# Substitutions in an antibody Fv directed at a bacterial PepSY domain

How can antibody loops complement a surface that mixes opposite charges, exposed aromatic rings and polar backbone? This site on a bacterial PepSY domain-containing protein poses that problem across helices, strands and their connecting loops. All structures and binding changes described here are computational predictions, not experimental observations.

Target sequence: MPDRTTLCVGDRIRLLAVPACDLAQREREIAAGNVNPNATATVIERIIANDPIVTIERVDKFGAAWFEVEFAEADGIHYHSLTILDDESWERLDP

Starting Fv: VH: QVQLVESGGGVVQPGRSLRLSCAASGFISSSDLLHWVRQAPGKGLEWVAVIYVRGGKEYYADSVKGRFTISRDNSKNTLYLQMNSLRAEDTAVYYCAREDHLGPHRTEAFDIWGQGTMVTVSS VL: DIQMTQSPSTLSASVGDRVTITCRASQSVSKYLAWYQQKPGKAPKLLIYKASNLFSGVPLRFSGSGSGTEFTLTISSLQPDDFATYYCQQTYSGYTFGQGTKVEIK

Modelled complex:
């Protein structure tokens, strides 16, 4: 299992899969009638399909590592930031 | 349109417990963070706790660590604050707030707040 | 922990005045600073995010600037609706609010 606690600003990672918690959350949203094109699972699917390599932009005081992505949409640029989870959905790339 | 509504405030004696709820209506992204923020009468804003909707990690201000527990019920889209061993200095209006990590703006700030619920800890 | 200090604590001003509020961080918070407006009995409202971006629906007379340790909120021409308390907040490392700046009618 990858160790997110060793990530630093500037590190690059590859996203391998949508995390199980994000898939489950999207399923609950759909069941409740709350379909959203910016659901986290959908955003991660787009990242993987477009360019699965992301750069760590920030590590907060709680040890969460964050990356950022933006996508052009019909109504403008949509910006997203996401944390790295303690799971097998990602891998570190060598510097 | 996302709305947050707090409930569960009241008057309690020191040492007692109280559980606050924050019901969210509308879409809350799993990429967002959910917070409790408090404000003592006539005082400033004080951050209390955060839960990362993705992964469920919880973090607390030092002033409440070990006494308060933030949690969430994914099926009801409801945030909770369990407050144990309450002290007079915990007297405040408690707000829940959303930290926005979703497009189109991704403000990374508290863009949605509830109206607050008052907790008074008095002997 | 990162401490946030606002100045002034209280400011008296007239409608039409240019108002500047300063927020200073004890260490760099990069661009991760927000400004909120709060009126008595109400929840705070977001004004500025990431130091300089105006939140949707906020009047253009509000602006933010700065990075690192020094930040300002400016109201170019104060209006009656702007008499309120203003808070800065860093979100770079944890979550710390400034102590607030009350803007009062002169």
């Amino acid at each position: 299992m990858p160790d997110r606690t060793t990530l630093c600003v500037g590190d690059r990672i590859r996203l391998l899969a949508v995390p199980a918690c994000d898939l489950a959350q999207r399923e609950r949203e759909i069941a409740a009638g709350n379909v959203n094109p910016n659901a986290t699972a959908t955003v991660i699917e787009r990242i993987i399909a477009n360019d699965p390599i992301v750069t760590i932009e920030r590590v907060d005081k709680f040890g969460a590592a964050w990356f950022e992505v933006e996508f052009a949409e019909a109504d403008g640029i949509h910006y997203h930031s996401l944390t790295i989870l303690d799971d097998e959905s990602w891998e570190r790339l060598d510097p | 349109q996302v709305q947050l509504v707090e409930s569960g405030g009241g008057v309690v004696q020191p040492g007692r417990s109280l559980r606050l709820s924050c019901a969210a209506s509308g879409f809350i992204s799993s990429s967002d963070l959910l917070h409790w923020v408090r404000q003592a009468p006539g005082k400033g804003l004080e951050w209390v706790a955060v839960i990362y909707v993705r992964g469920g990690k919880e973090y607390y201000a030092d002033s409440v660590k070990g006494r308060f527990t933030i949690s969430r019920d994914n099926s009801k889209n409801t945030l909770y604050l369990q407050m144990n061993s309450l002290r007079a200095e915990d007297t405040a209006v408690y707000y829940c707030a959303r930290e926005d990590h979703l497009g189109p703006h991704r403000t990374e700030a508290f863009d949605i707040w509830g109206q607050g619920t008052m907790v008074t800890v008095s002997s | 922990d990162i401490q946030m200090t606002q100045s002034p604590s209280t400011l008296s001003a007239s409608v039409g005045d240019r108002v500047t509020i300063t927020c200073r961080a004890s260490q760099s918070v990069s661009k991760y600073l927000a400004w909120y407006q709060q009126k008595p009995g109400k929840a705070p409202k977001l004004l500025i995010y990431k130091a300089s971006n105006l939140f949707s629906g906020v009047p253009l007379r509000f602006s933010g600037s700065g990075s690192g340790t020094e930040f300002t909120l400016t109201i170019s021409s104060l209006q009656p609706d702007d008499f309120a308390t203003y808070y800065c907040q860093q979100t770079y490392s944890g979550y710390t609010f400034g102590q607030g700046t009350k803007v009062e009618i002169k």

Numbering is sequential along each chain. Each mutant is built from, and compared with, the incumbent, the best design up to that point.

## The heavy-chain CDR-H2 and CDR-H3 loops

Heavy-chain p.Gly55Tyr/p.Pro104His replaces a glycine that grazes target Cys21 and Leu85 and a proline resting on target His78. The pair appears, in the model, to have little effect on binding and is not retained. Tyr55 lies against Leu85 and His104 hydrogen-bonds to His78, but lost CDR-H1 hydrogen bonds may offset these additions.

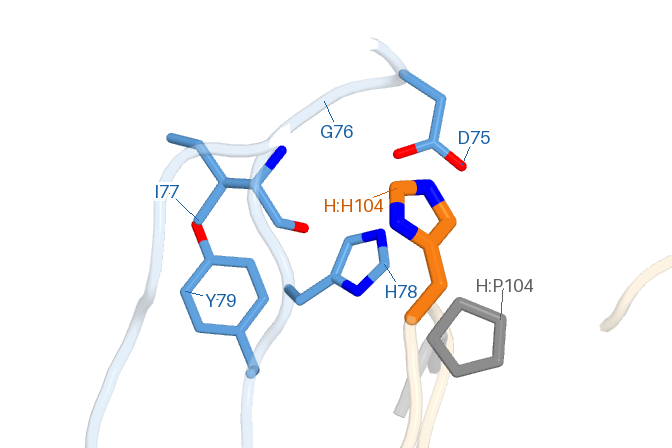
Heavy-chain p.Pro104His near target His78 and Tyr79, with the old side chain gray, the new one orange and target residues blue. Dashes in these pictures mark polar contacts in a single prediction; the text follows the consensus of the predictions, so the two can differ.

Heavy-chain p.Arg54Tyr accompanies light-chain p.Gly94Asp. Arg54 forms a salt bridge with target Asp22 and a hydrogen bond to the target Thr83 backbone, while Gly94 skims target Lys61 and Phe62. Bearing these substitutions, the binder is predicted to bind far less strongly. Tyr54 settles against target Cys21 and Gln25, and Asp94 pairs with Lys61. That new salt bridge seemingly cannot replace the arginine's interactions.

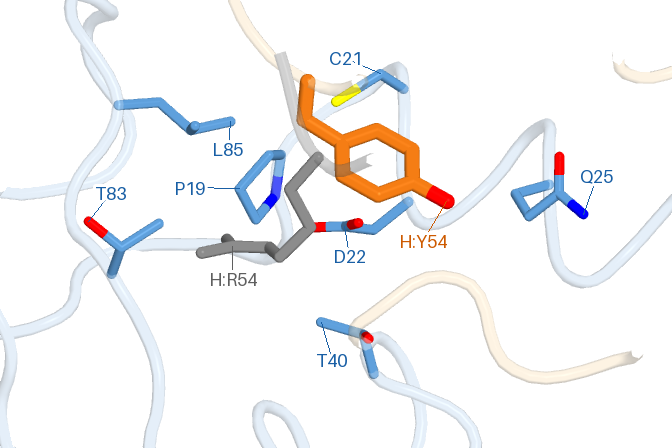
Heavy-chain p.Arg54Tyr among target Cys21, Asp22 and Gln25.

Heavy-chain p.His101Thr/p.Gly103Ser alters two residues whose backbones pair with the target strand at Ser81 and Tyr79, respectively; His101 also touches target Trp66. The variant roughly keeps its predicted affinity, and the incumbent stands. Both backbone pairings survive, as does the Trp66 contact, which may explain the tolerance.

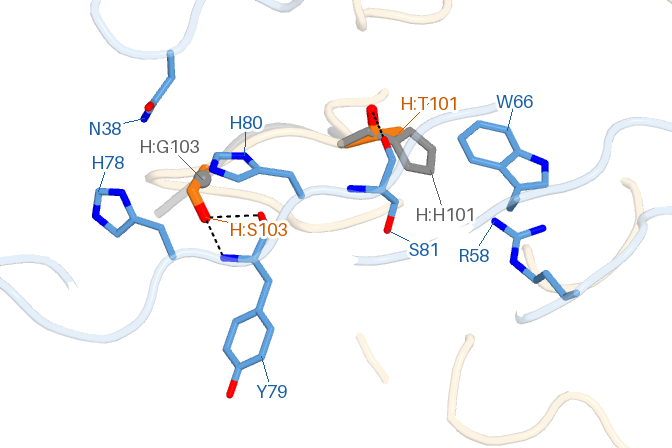
Heavy-chain p.His101Thr/p.Gly103Ser beside target Trp66, Tyr79 and Ser81.

Heavy-chain p.Tyr52Gly/p.Arg54Lys changes the partner of target Asp22 and a tyrosine that hydrogen-bonds to target Asp60 and covers target Ala64 and Thr83. Per the model, the pair probably lowers affinity. The pose shifts and Gly52 makes no steady contact. Lys54 keeps the salt bridge but not the Thr83 hydrogen bond, so preserving charge seems insufficient here.

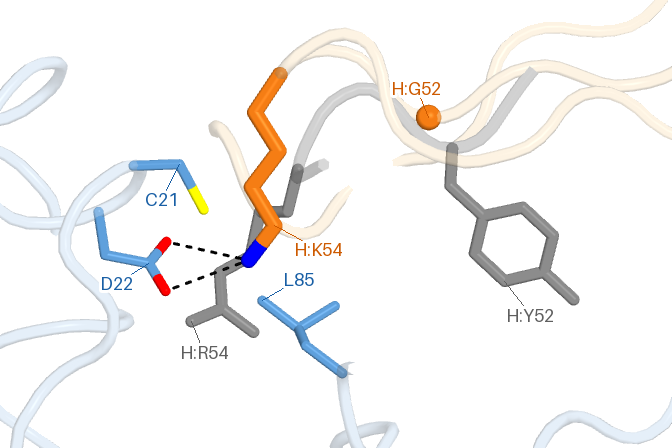
Heavy-chain p.Tyr52Gly/p.Arg54Lys with target Cys21, Asp22 and Leu85, the old binder superposed on the new pose.

Heavy-chain p.Arg54Tyr, at the Asp22 salt bridge, is next combined with light-chain p.Ser93Asp, whose serine lightly touches target Lys61. The combination appears to impair predicted binding. Asp93 hydrogen-bonds to the Lys61 backbone, and Tyr54 again meets target Cys21 and Gln25. Loss of the salt bridge, common to both Tyr54 mutants, is a likely cause.

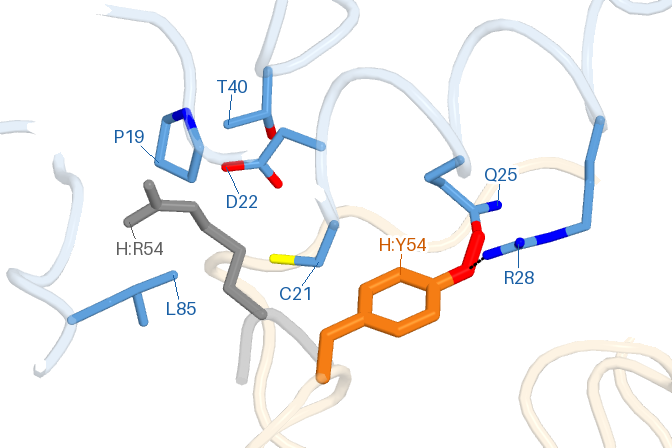
Heavy-chain p.Arg54Tyr near target Asp22, Gln25 and Arg28.

## The target's Asn36–Thr40 segment and its surroundings

Heavy-chain p.Leu33Phe/p.Leu102Asn replaces one leucine lying on target Trp66 and another lying against target Asn38 and His80. With both substitutions, the binder is expected to bind more strongly, and this mutant becomes the incumbent. Phe33 stays on Trp66, while Asn102 hydrogen-bonds to target Glu29, Asn36 and Thr40. An amide plausibly suits these polar surroundings better than leucine, although the two substitutions' contributions are not separated.

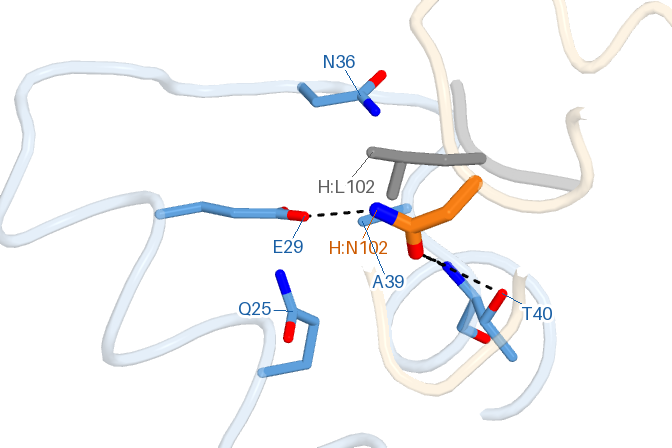
Heavy-chain p.Leu102Asn with target Glu29, Asn36 and Thr40, the old binder superposed on the new pose.

Heavy-chain p.Arg54Gly/p.Pro104His changes the arginine contacting target Asp22 and Leu85 and a proline whose backbone now bonds to target Asn38. The variant loses computed affinity. Gly54 only brushes target Cys21, and His104 rests on target His78. Because His104 was tolerated in an earlier pairing, the missing arginine is the likelier cause.

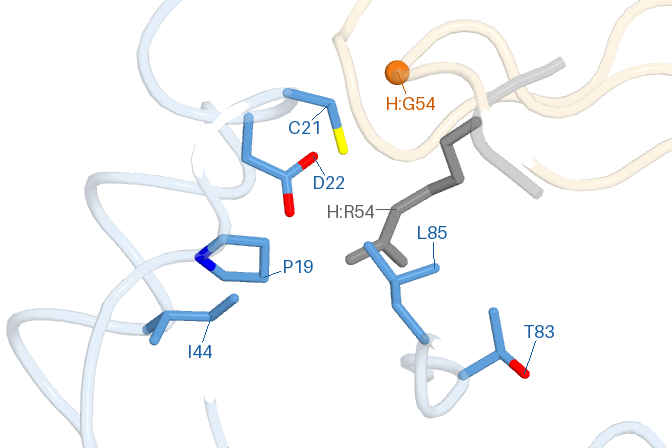
Heavy-chain p.Arg54Gly near target Cys21, Asp22 and Leu85.

Heavy-chain p.Gly55Thr/p.Asn102Arg replaces a glycine just reaching target Leu85 and the asparagine bonded to target Glu29, Asn36 and Thr40. According to the model, affinity probably falls. The pose moves, Thr55 adds little, and Arg102 engages only target Asn38. The long side chain may be unable to reproduce the compact amide's hydrogen bonds.

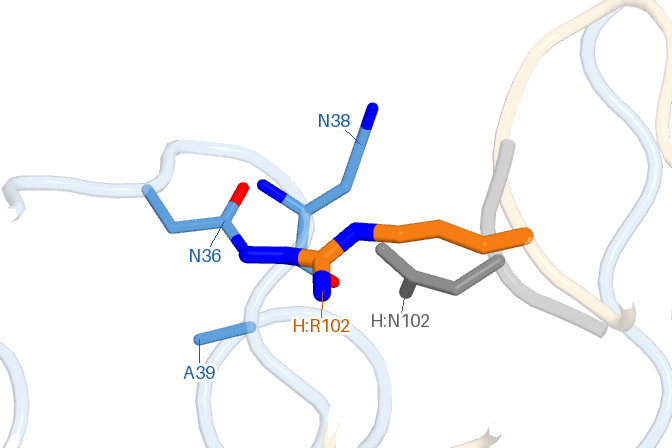
Heavy-chain p.Asn102Arg beside target Asn36, Asn38 and Ala39, the old binder superposed on the new pose.

Heavy-chain p.Gly103Ala/p.Arg106Lys alters a glycine bordering target Asn36 and Asn38 and an arginine that hydrogen-bonds to target Asn38, Thr40, His80 and Ser81. The pair appears to weaken modelled binding. Ala103 meets Asn38, while Lys106 lies along target Tyr79 and His80 without those hydrogen bonds. A single amino group is probably a poor substitute for the branched guanidinium.

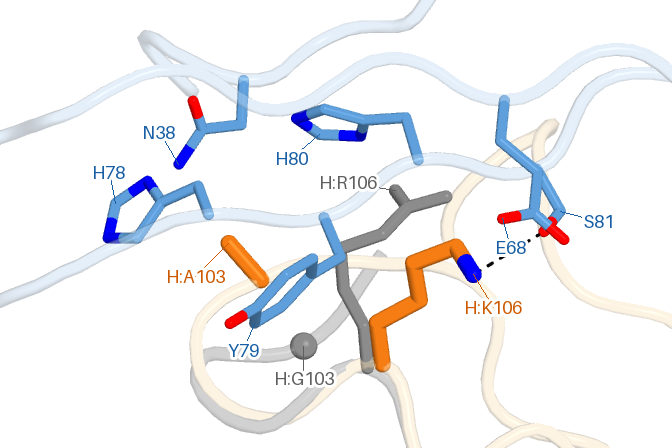
Heavy-chain p.Gly103Ala/p.Arg106Lys with target Asn38, Tyr79 and His80, the old binder superposed on the new pose.

## The region around target Arg4, Trp66 and Leu85

Heavy-chain p.Phe33Leu/p.Lys57Asp restores the original residue over target Trp66 and replaces a lysine close to target Arg4. Carrying these substitutions, the binder is predicted to bind more strongly, and it becomes the incumbent. In a shifted pose, Leu33 still touches Trp66 and Asp57 forms a salt bridge with Arg4. Turning repulsion into attraction is the likely benefit, though the reversion may contribute. Heavy-chain Asn102 is carried forward and now bonds to target His80.

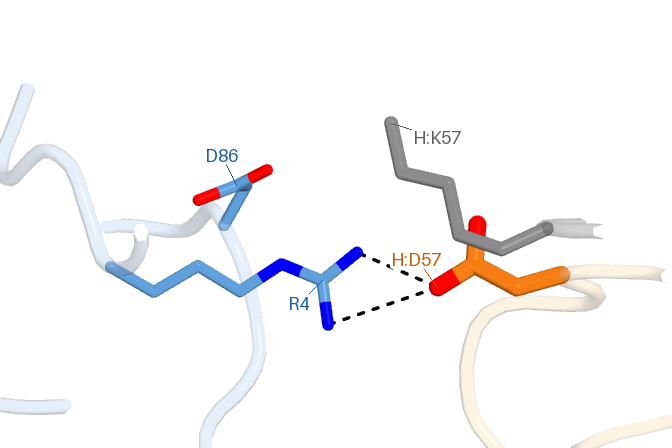
Heavy-chain p.Lys57Asp with target Arg4 and Asp86.

Heavy-chain p.Gly55Thr is paired with light-chain p.Tyr92Val; the original residues only graze target Leu85 and Arg58, respectively. This variant loses much of its predicted affinity. Thr55 presses against Leu85, Val92 brushes target Lys61, and heavy-chain Ser31 loses a hydrogen bond to target Thr40. These modest changes do not explain so large a decline.

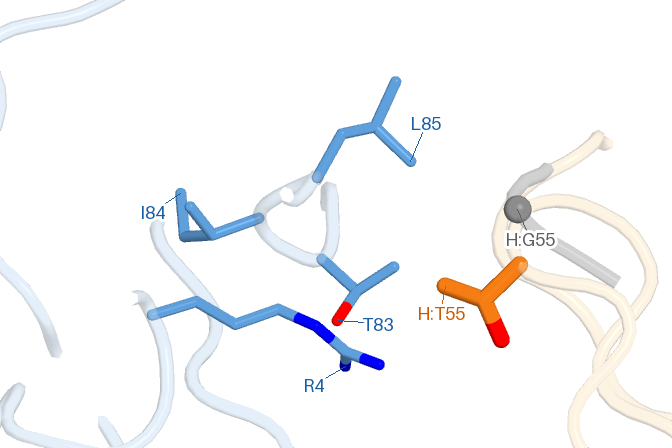
Heavy-chain p.Gly55Thr near target Thr83 and Leu85.

## CDR-H1 and the aromatic contacts

Heavy-chain p.Phe27Leu accompanies light-chain p.Thr91Glu. Phe27 spans target Glu29, Asn36, Asn38 and Ala39, whereas Thr91 scarcely reaches target Arg58. Per the model, the pair probably lowers affinity sharply. Leu27 touches Glu29, Asn36 and target Asn34 but leaves Asn38 and Ala39, and Glu91 finds no steady partner. Reduced coverage or an unpaired charge could be responsible.

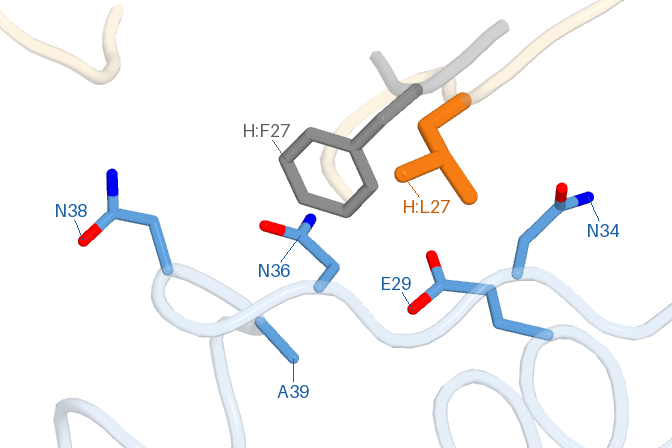
Heavy-chain p.Phe27Leu beside target Glu29, Asn34, Asn36 and Asn38.

Heavy-chain p.Tyr52Glu/p.Tyr59Phe changes two tyrosines that touch target Phe62 and hydrogen-bond to target Asp60 and the Phe62 backbone, respectively. The pair appears to impair predicted binding severely. Glu52 makes only glancing contacts, while Phe59 keeps its ring on Phe62 but has no hydroxyl to donate. Losing both hydrogen bonds and one ring's packing probably accounts for the decline.

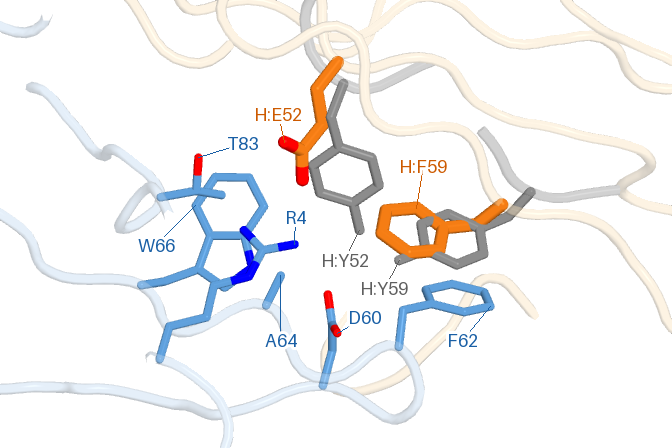
Heavy-chain p.Tyr52Glu/p.Tyr59Phe with target Asp60, Phe62, Ala64 and Thr83.

Heavy-chain p.Leu33Phe/p.His105Asp replaces the leucine on target Trp66 and a histidine at the edge of target Tyr79. Bearing these substitutions, the binder is expected to bind less strongly. Phe33 retains Trp66, Asp105 has no steady contact, and the pose shifts, with heavy-chain Phe27 leaving target Asn36, Asn38 and Ala39. Phe33 has now featured in both a predicted gain and a predicted loss, so its own effect is unresolved.

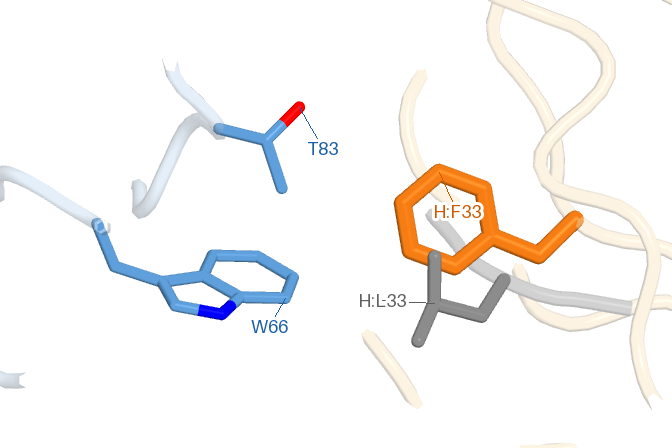
Heavy-chain p.Leu33Phe near target Trp66 and Thr83.

Heavy-chain p.Ser30Glu is combined with light-chain p.Ser93Leu. Ser30 touches target Gln25 and hydrogen-bonds to target Thr40; Ser93 skims target Lys61. The variant loses modelled affinity. Leu93 remains peripheral, while Glu30 keeps the Thr40 bond but approaches target Asp22 and Glu29, suggesting electrostatic repulsion.

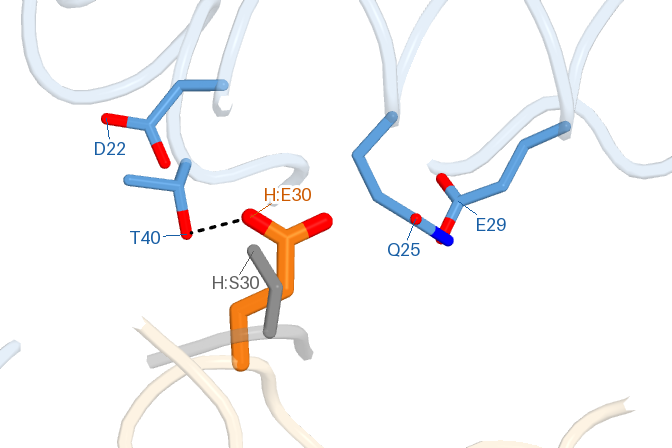
Heavy-chain p.Ser30Glu among target Asp22, Gln25, Glu29 and Thr40.

## The resulting interface

The best design carries heavy-chain p.Lys57Asp/p.Leu102Asn. Its interface is modelled with confidence, and it is predicted to bind far better than the starting Fv.

Final Fv: VH: QVQLVESGGGVVQPGRSLRLSCAASGFISSSDLLHWVRQAPGKGLEWVAVIYVRGGDEYYADSVKGRFTISRDNSKNTLYLQMNSLRAEDTAVYYCAREDHNGPHRTEAFDIWGQGTMVTVSS VL: DIQMTQSPSTLSASVGDRVTITCRASQSVSKYLAWYQQKPGKAPKLLIYKASNLFSGVPLRFSGSGSGTEFTLTISSLQPDDFATYYCQQTYSGYTFGQGTKVEIK

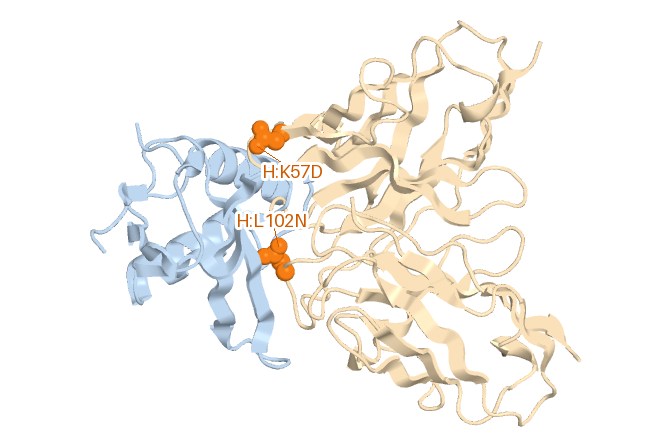
The final complex, with the target pale blue, the binder pale orange and side chains that differ from the start as orange spheres.

Because substitutions come in pairs, preferences at single positions remain inferences. The predictions favor matched charges: heavy-chain Arg54 at target Asp22, heavy-chain Asp57 at target Arg4, and heavy-chain Arg106 at target Glu68, with additional hydrogen bonds to target His80 and Ser81. They favor a compact amide at heavy-chain position 102, small hydroxyl side chains at heavy-chain positions 29–31 for target Thr40, and CDR-H3 backbone pairing with target Tyr79 and Ser81.

Packing is best supplied by heavy-chain Phe27 over the target's Asn36–Ala39 loop, heavy-chain Tyr52 and Tyr59 around target Asp60 and Phe62, and a hydrophobic residue at heavy-chain position 33 on target Trp66. The predictions argue against replacing either interface arginine, even with lysine, stripping the CDR-H2 tyrosines of their rings or hydroxyls, and placing acids beside target Asp22 and Glu29 or where they have no partner.